# Mutating a minibinder against a Streptomyces endonuclease VII domain-containing protein

The starting design was a 93-residue minibinder with four helices, modelled against an endonuclease VII domain-containing protein from Streptomyces.

Target sequence, possibly a single domain: MSETSLLKACSACRETKPISDFYMQSTNPDSRVYGRPQGRCKRCVGKQTGAYQRANQQRTAERRRSWWLKTQFDITVEDYDRMLAEQGGVCAICSGPPEGSRWKQFHVDHCHTTGRVRGLLCGRCNRGMGYLCDDSEIALRAAQYLSGEDEA

Starting binder: MFKFNFGKHRKKLIKSLKKVIKSFEEFIKKEDDPSESEKYLELLKELLKLFEKGGKPEEVDKIVKKYEKKNPNIDEHISEMLDYFEEMFERNQ

Binder helices 1 and 4 lay against a helical stretch of the target bearing Arg64, Trp67, Trp68 and Gln72, with the binder's Glu31, Glu36 and Asp75 gathered around that arginine. Helices 3 and 4 met the target loop containing Arg102 and Trp103, and the far end of helix 4 reached target Asn126, Arg127 and Asp134.

Every structure and effect on binding described here was computed rather than measured.

## 1. D75N

The mutation was D75N, and the predicted hold on the target was looser. In a binder loop, Asp75 had formed a salt bridge with target Arg64 and rested against Ala61, whereas asparagine only grazed them. The two side chains are similar in size, so the lost negative charge was the likely cause. The parent sequence, meaning the best design so far, stayed as it was.

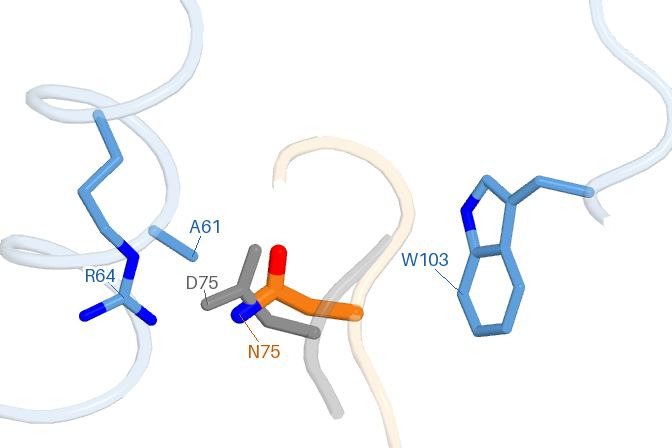
D75N, with the old side chain in gray, the new one in orange, and target Ala61, Arg64 and Trp103 in blue. In every panel, a dashed line is a polar contact in that particular model; the text counts only contacts that most of the models share.

## 2. V64Q/E87Q/R91W

For the V64Q/E87Q/R91W variant, predicted binding deteriorated. On binder helix 4, Glu87 and Arg91 had made salt bridges to target Arg127 and Asp134, respectively, and both had hydrogen-bonded to Asn126. Their replacements offered only packing, while Gln64 on helix 3 lost the valine's contact with target Trp103. The missing polar interactions may explain the decline, though no single mutation could be blamed. None was kept.

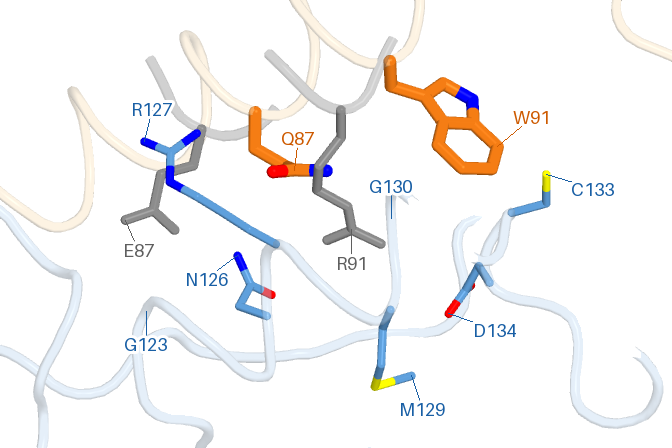
R91W and E87Q with target residues including Asn126, Arg127, Gly130, Cys133 and Asp134.

## 3. S79K

Next came S79K, and modelled binding improved greatly. Ser79 on binder helix 4 had touched target Trp103 and hydrogen-bonded to Gln105; lysine lay against both. One turn along, binder Asp83 gained hydrogen bonds to target Ser101 and the backbone of Lys104 and Gln105. Lysine's long aliphatic stem may have helped settle this loop against the helix. The variant became the parent sequence.

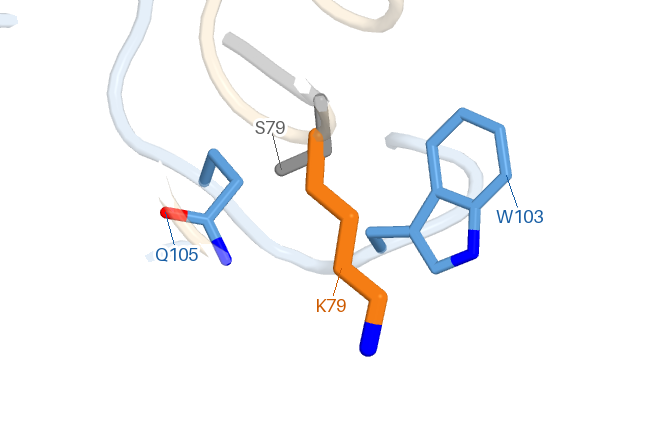
S79K beside target Trp103 and Gln105.

## 4. E36D/Y84H

With E36D/Y84H, the computed grip on the target loosened. Shortening Glu36 on binder helix 2 removed its salt bridge to target Arg64, presumably for lack of reach. On helix 4, His84 retained the tyrosine's packing against target Trp68, Gln72, Phe73 and His107, but lost its hydrogen bond to His110. Either loss could have mattered, and both mutations were dropped.

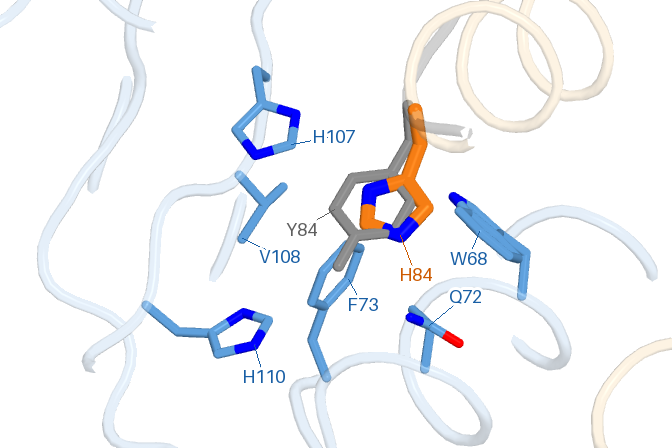
Y84H among target Trp68, Gln72, Phe73, His107, Val108 and His110.

## 5. L43R

The L43R variant was predicted to bind less well. Neither side chain at this position on binder helix 2 made lasting contact with the target. Elsewhere, binder Lys79 lost touch with target Gln105, and binder Asp83 lost its bond to the backbone of target Lys104. The effect seemed indirect, perhaps because a charged residue disturbed the binder's own packing. Leucine stayed.

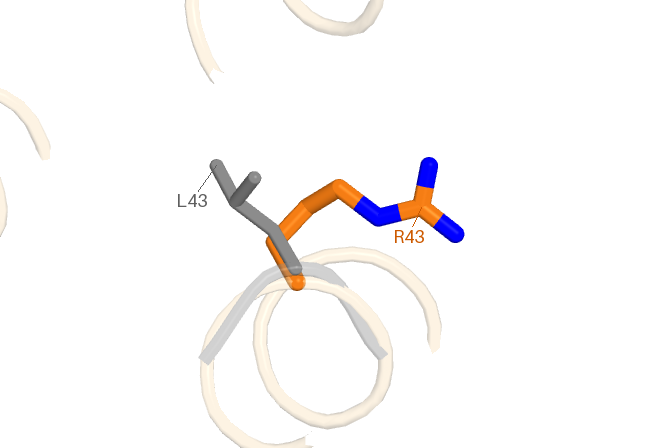
L43R, with no target residue near enough to be drawn.

## 6. L82I/E87N

For L82I/E87N, the consequence was better predicted binding. Both sites lay on binder helix 4, where Ile82 leaned on target Trp103 as leucine had. Asn87 gave up the glutamate's salt bridge to target Arg127, but hydrogen-bonded to Asn126 and the Gly100 backbone while fitting against His107, Gly123 and Arg127. A short amide, able to both donate and accept hydrogen bonds, may suit that niche, although its effect was not isolated. Both mutations joined S79K in the parent sequence.

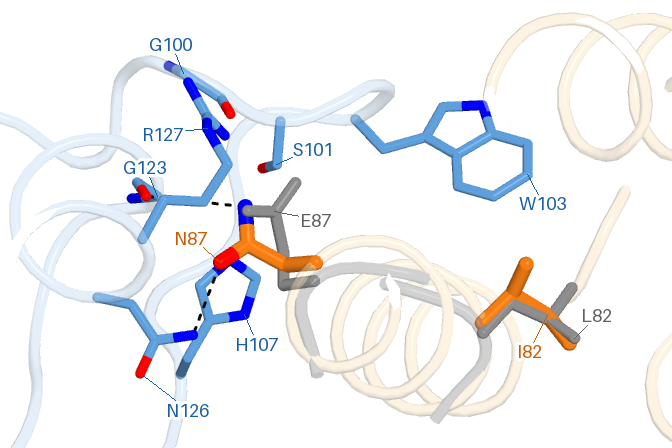
E87N and L82I with target residues including Gly100, Trp103, His107, Asn126 and Arg127.

## 7. H77M/M81I/F85Y

The mutations were H77M/M81I/F85Y, and the modelled hold was neither tighter nor looser. Along binder helix 4, Met77 left target Ala61 and spread over Arg64, Trp67 and Trp68. Ile81 lost the methionine's contact with target Trp67, and Tyr85 met target Trp68 as phenylalanine had. Packing appeared to be redistributed without net benefit, and the parent sequence was retained.

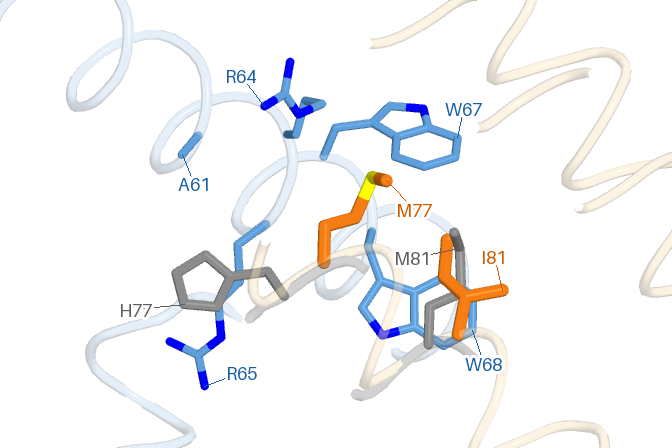
H77M and M81I with target Ala61, Arg64, Arg65, Trp67 and Trp68.

## 8. S35K/Y84H

In the S35K/Y84H variant, computed binding weakened. Position 35 on binder helix 2 had no stable target contact before or after. Binder His84 still hydrogen-bonded to target Gln72 but no longer packed against it, and binder Asp83 and Asn87 lost bonds to the target backbone. This second setback involving Y84H suggested that the larger ring fitted better, though histidine was never tested alone. Neither mutation was carried forward.

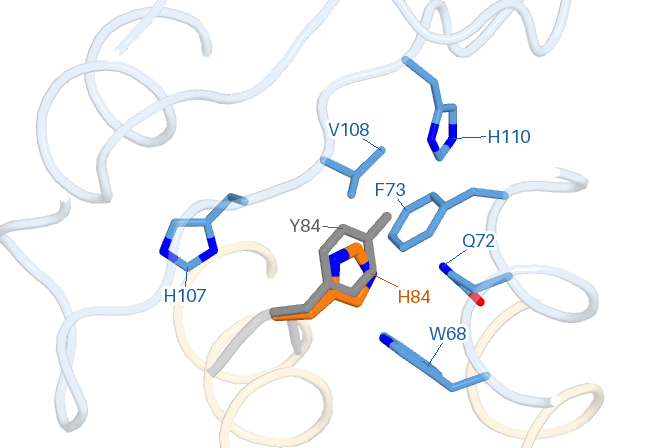
Y84H with target residues including Trp68, Gln72 and Phe73.

## 9. S16D/D32E/F85Y

Then came S16D/D32E/F85Y, for which predicted binding improved. On binder helix 1, Asp16 preserved the serine's hydrogen bond to target Gln72. In a binder loop, Glu32 reached target Tyr52, where the shorter aspartate had found no regular partner. Binder Tyr85 added hydrogen bonds to target Trp68 and Gln72 to its ring packing.

These new bonds plausibly helped, but the same tyrosine had not formed them in variant 7, so its role may depend on its neighbours. All three mutations entered the parent sequence.

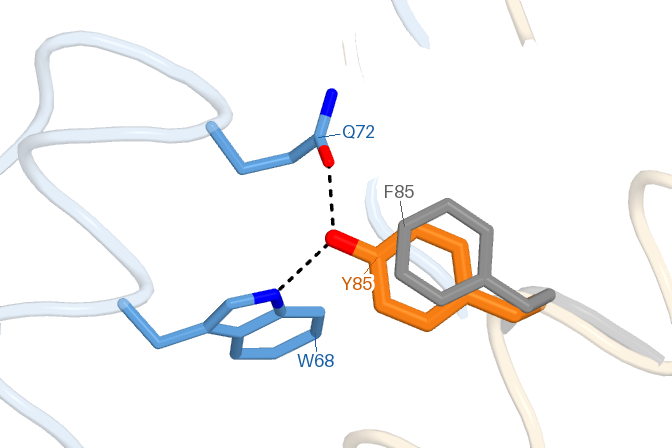
F85Y beside target Trp68 and Gln72.

## 10. K12W/F24L/R91Y

With K12W/F24L/R91Y, the expected hold on the target slackened. On binder helix 1, Trp12 touched target His112 as lysine had, while Leu24 kept the phenylalanine's contact with target Trp67 but lost Arg64. Binder Arg91 had been forming salt bridges with target Asp109 and Asp134 and hydrogen bonds with Asn126. Tyrosine merely rested against target Arg127, Gly130 and Tyr131, probably a poor exchange. The variant was set aside.

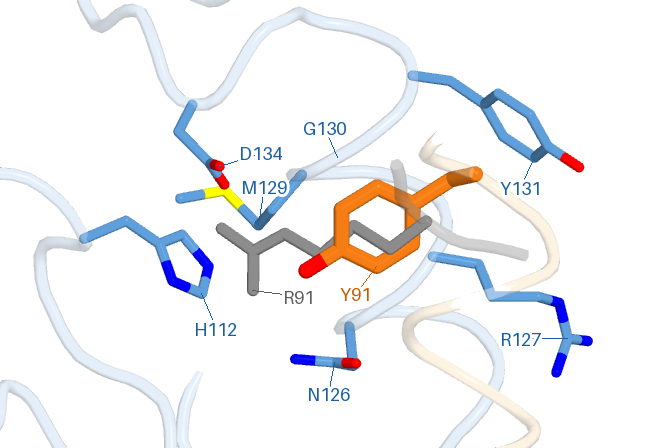
R91Y with target residues including Asn126, Arg127, Gly130, Tyr131 and Asp134.

## 11. N87D/R91K

For the N87D/R91K variant, binding was predicted to deteriorate. Binder Asp87 restored a salt bridge to target Arg127 but forfeited the asparagine's hydrogen bonds to Gly100 and Asn126. Binder Lys91 still engaged target Asn126 and Asp134, but not Asp109. Hydrogen-bond geometry may matter here alongside charge, since arginine's broad tip can span more partners than lysine's. The parent sequence stood.

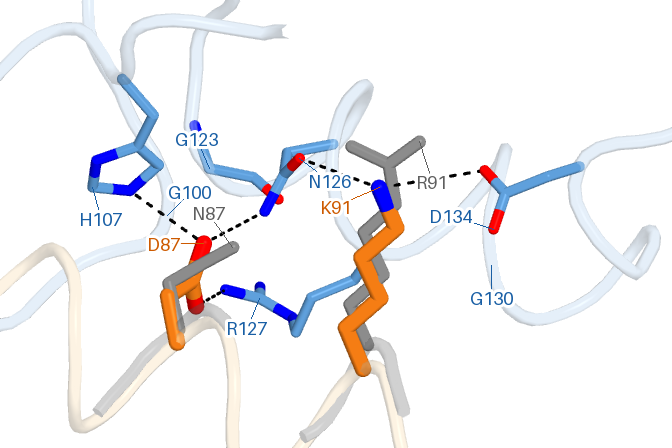
R91K and N87D with target residues including Gly100, His107, Asn126, Arg127 and Asp134.

## 12. K30L/E68Y

When K30L/E68Y was introduced, modelled binding held about level. Lys30 on binder helix 1 had only brushed target Arg63, so leucine had little to lose. On helix 3, Tyr68 stayed against target Trp103 but lacked the glutamate's salt bridge to Arg102. Binder Asp61 and Glu86 also paired with that arginine, which may have cushioned the loss. Neither mutation was adopted.

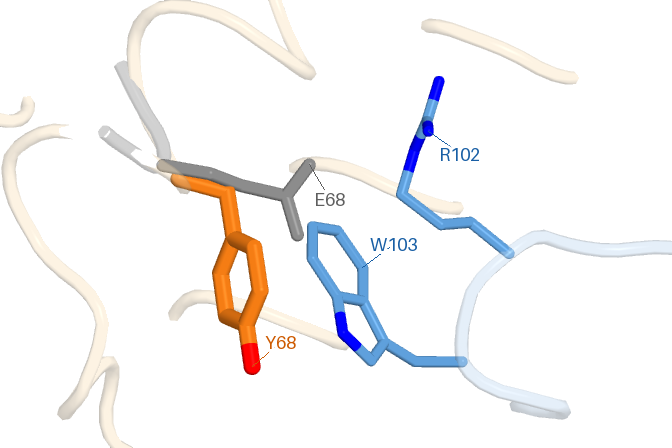
E68Y beside target Arg102 and Trp103.

## 13. D16N/S23F/R91T

The mutations were D16N/S23F/R91T, and the predicted grip was looser. On binder helix 1, Asn16 lost the hydrogen bond to target Gln72, and Phe23 lay against target Trp67 without the bond that serine's hydroxyl had made. Binder Thr91 touched target Arg127 and Tyr131 but reproduced none of the arginine's polar interactions. Each site thus lost a polar link, and any could have contributed. All three were discarded.

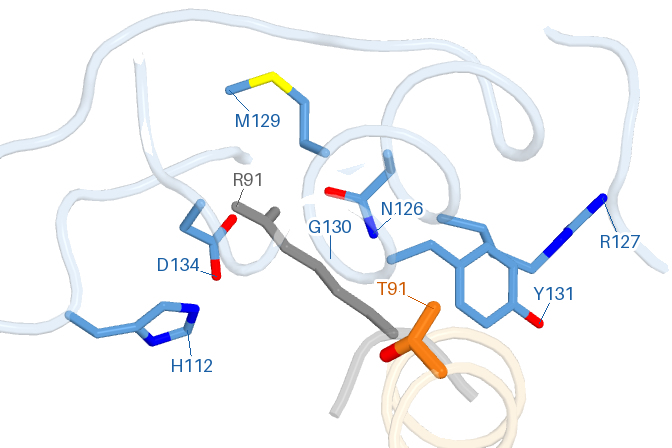
R91T with target residues including Asn126, Arg127, Tyr131 and Asp134.

## 14. D75M

For the D75M variant, computed binding deteriorated sharply. Methionine in this binder loop lost the salt bridge to target Arg64 and found no lasting contact in its place. The binder also shifted on the target, its Phe2 moving from target Glu137 and Arg141 to Arg127. Together with D75N, this suggested that the carboxylate helped anchor the interface. Aspartate was retained.

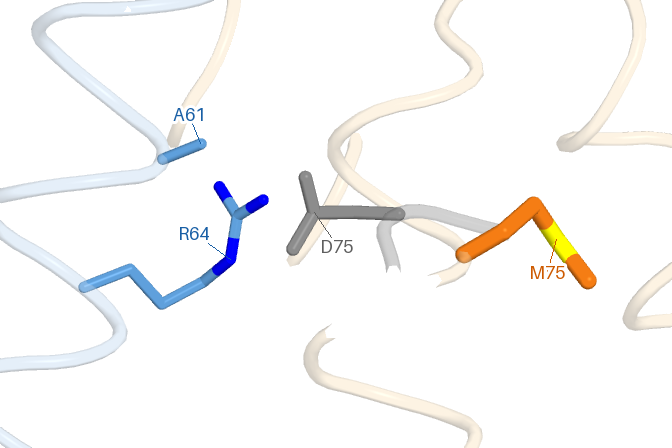
D75M with target Ala61 and Arg64.

## 15. F27M/E86G

In the case of F27M/E86G, predicted binding was about unchanged. On binder helix 1, Met27 covered target Arg63, Arg64 and Trp67 as phenylalanine had, suggesting that a flexible hydrophobic chain could stand in for the ring. Gly86 on helix 4 gave up a salt bridge to target Arg102, which again had other acidic partners. The parent sequence was kept.

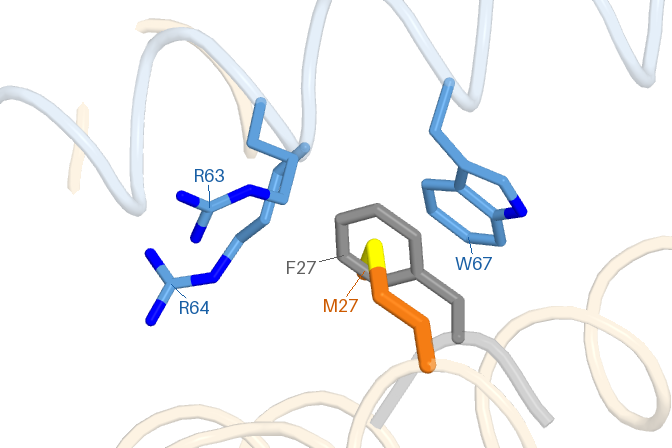
F27M beside target Arg63, Arg64 and Trp67.

## The resulting design and what the target wants

The best design was variant 9, carrying S16D/D32E/S79K/L82I/F85Y/E87N. It was predicted to bind far better than the starting design, and its interface was modelled with confidence.

Final binder: MFKFNFGKHRKKLIKDLKKVIKSFEEFIKKEEDPSESEKYLELLKELLKLFEKGGKPEEVDKIVKKYEKKNPNIDEHIKEMIDYYENMFERNQ

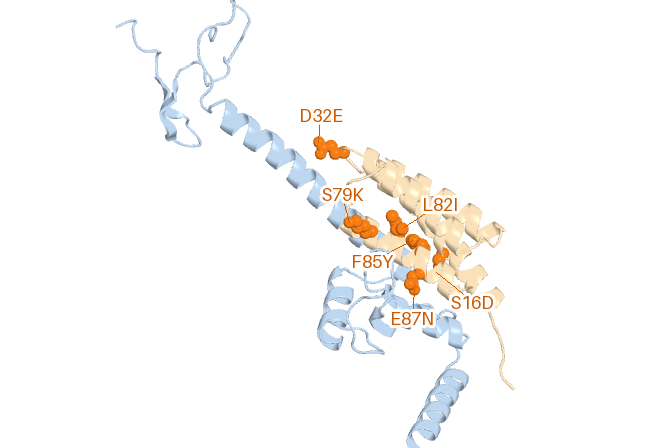
The final complex, with the target in pale blue, the binder in pale orange and side chains that differ from the start as orange spheres.

Along the target's helical face, the predictions favored an acid at binder position 75 facing target Arg64, probably supported by the long reach of binder Glu36. Target Trp67, Trp68 and Gln72 appeared to suit hydrophobic packing combined with hydrogen bonds, supplied by binder Asp16, Ser23, Phe24, Phe27, Tyr84 and Tyr85.

At the target's Trp103 loop, they favored lysine at binder position 79, the only gain traced to a single mutation, with binder Asp83 bonding to the loop's backbone. Further along helix 4, the preferred combination was Ile82 on target Trp103, a short neutral amide at position 87 near target Asn126, and Arg91 spanning target Asp109 and Asp134.

The predictions argued against removing the charge of binder Asp75 or putting arginine in place of Leu43. Every variant that replaced binder Tyr84 or Arg91 also fared worse, although each carried other mutations. There appeared to be more freedom around target Arg102, where either Glu68 or Glu86 of the binder could be given up with little change in predicted binding.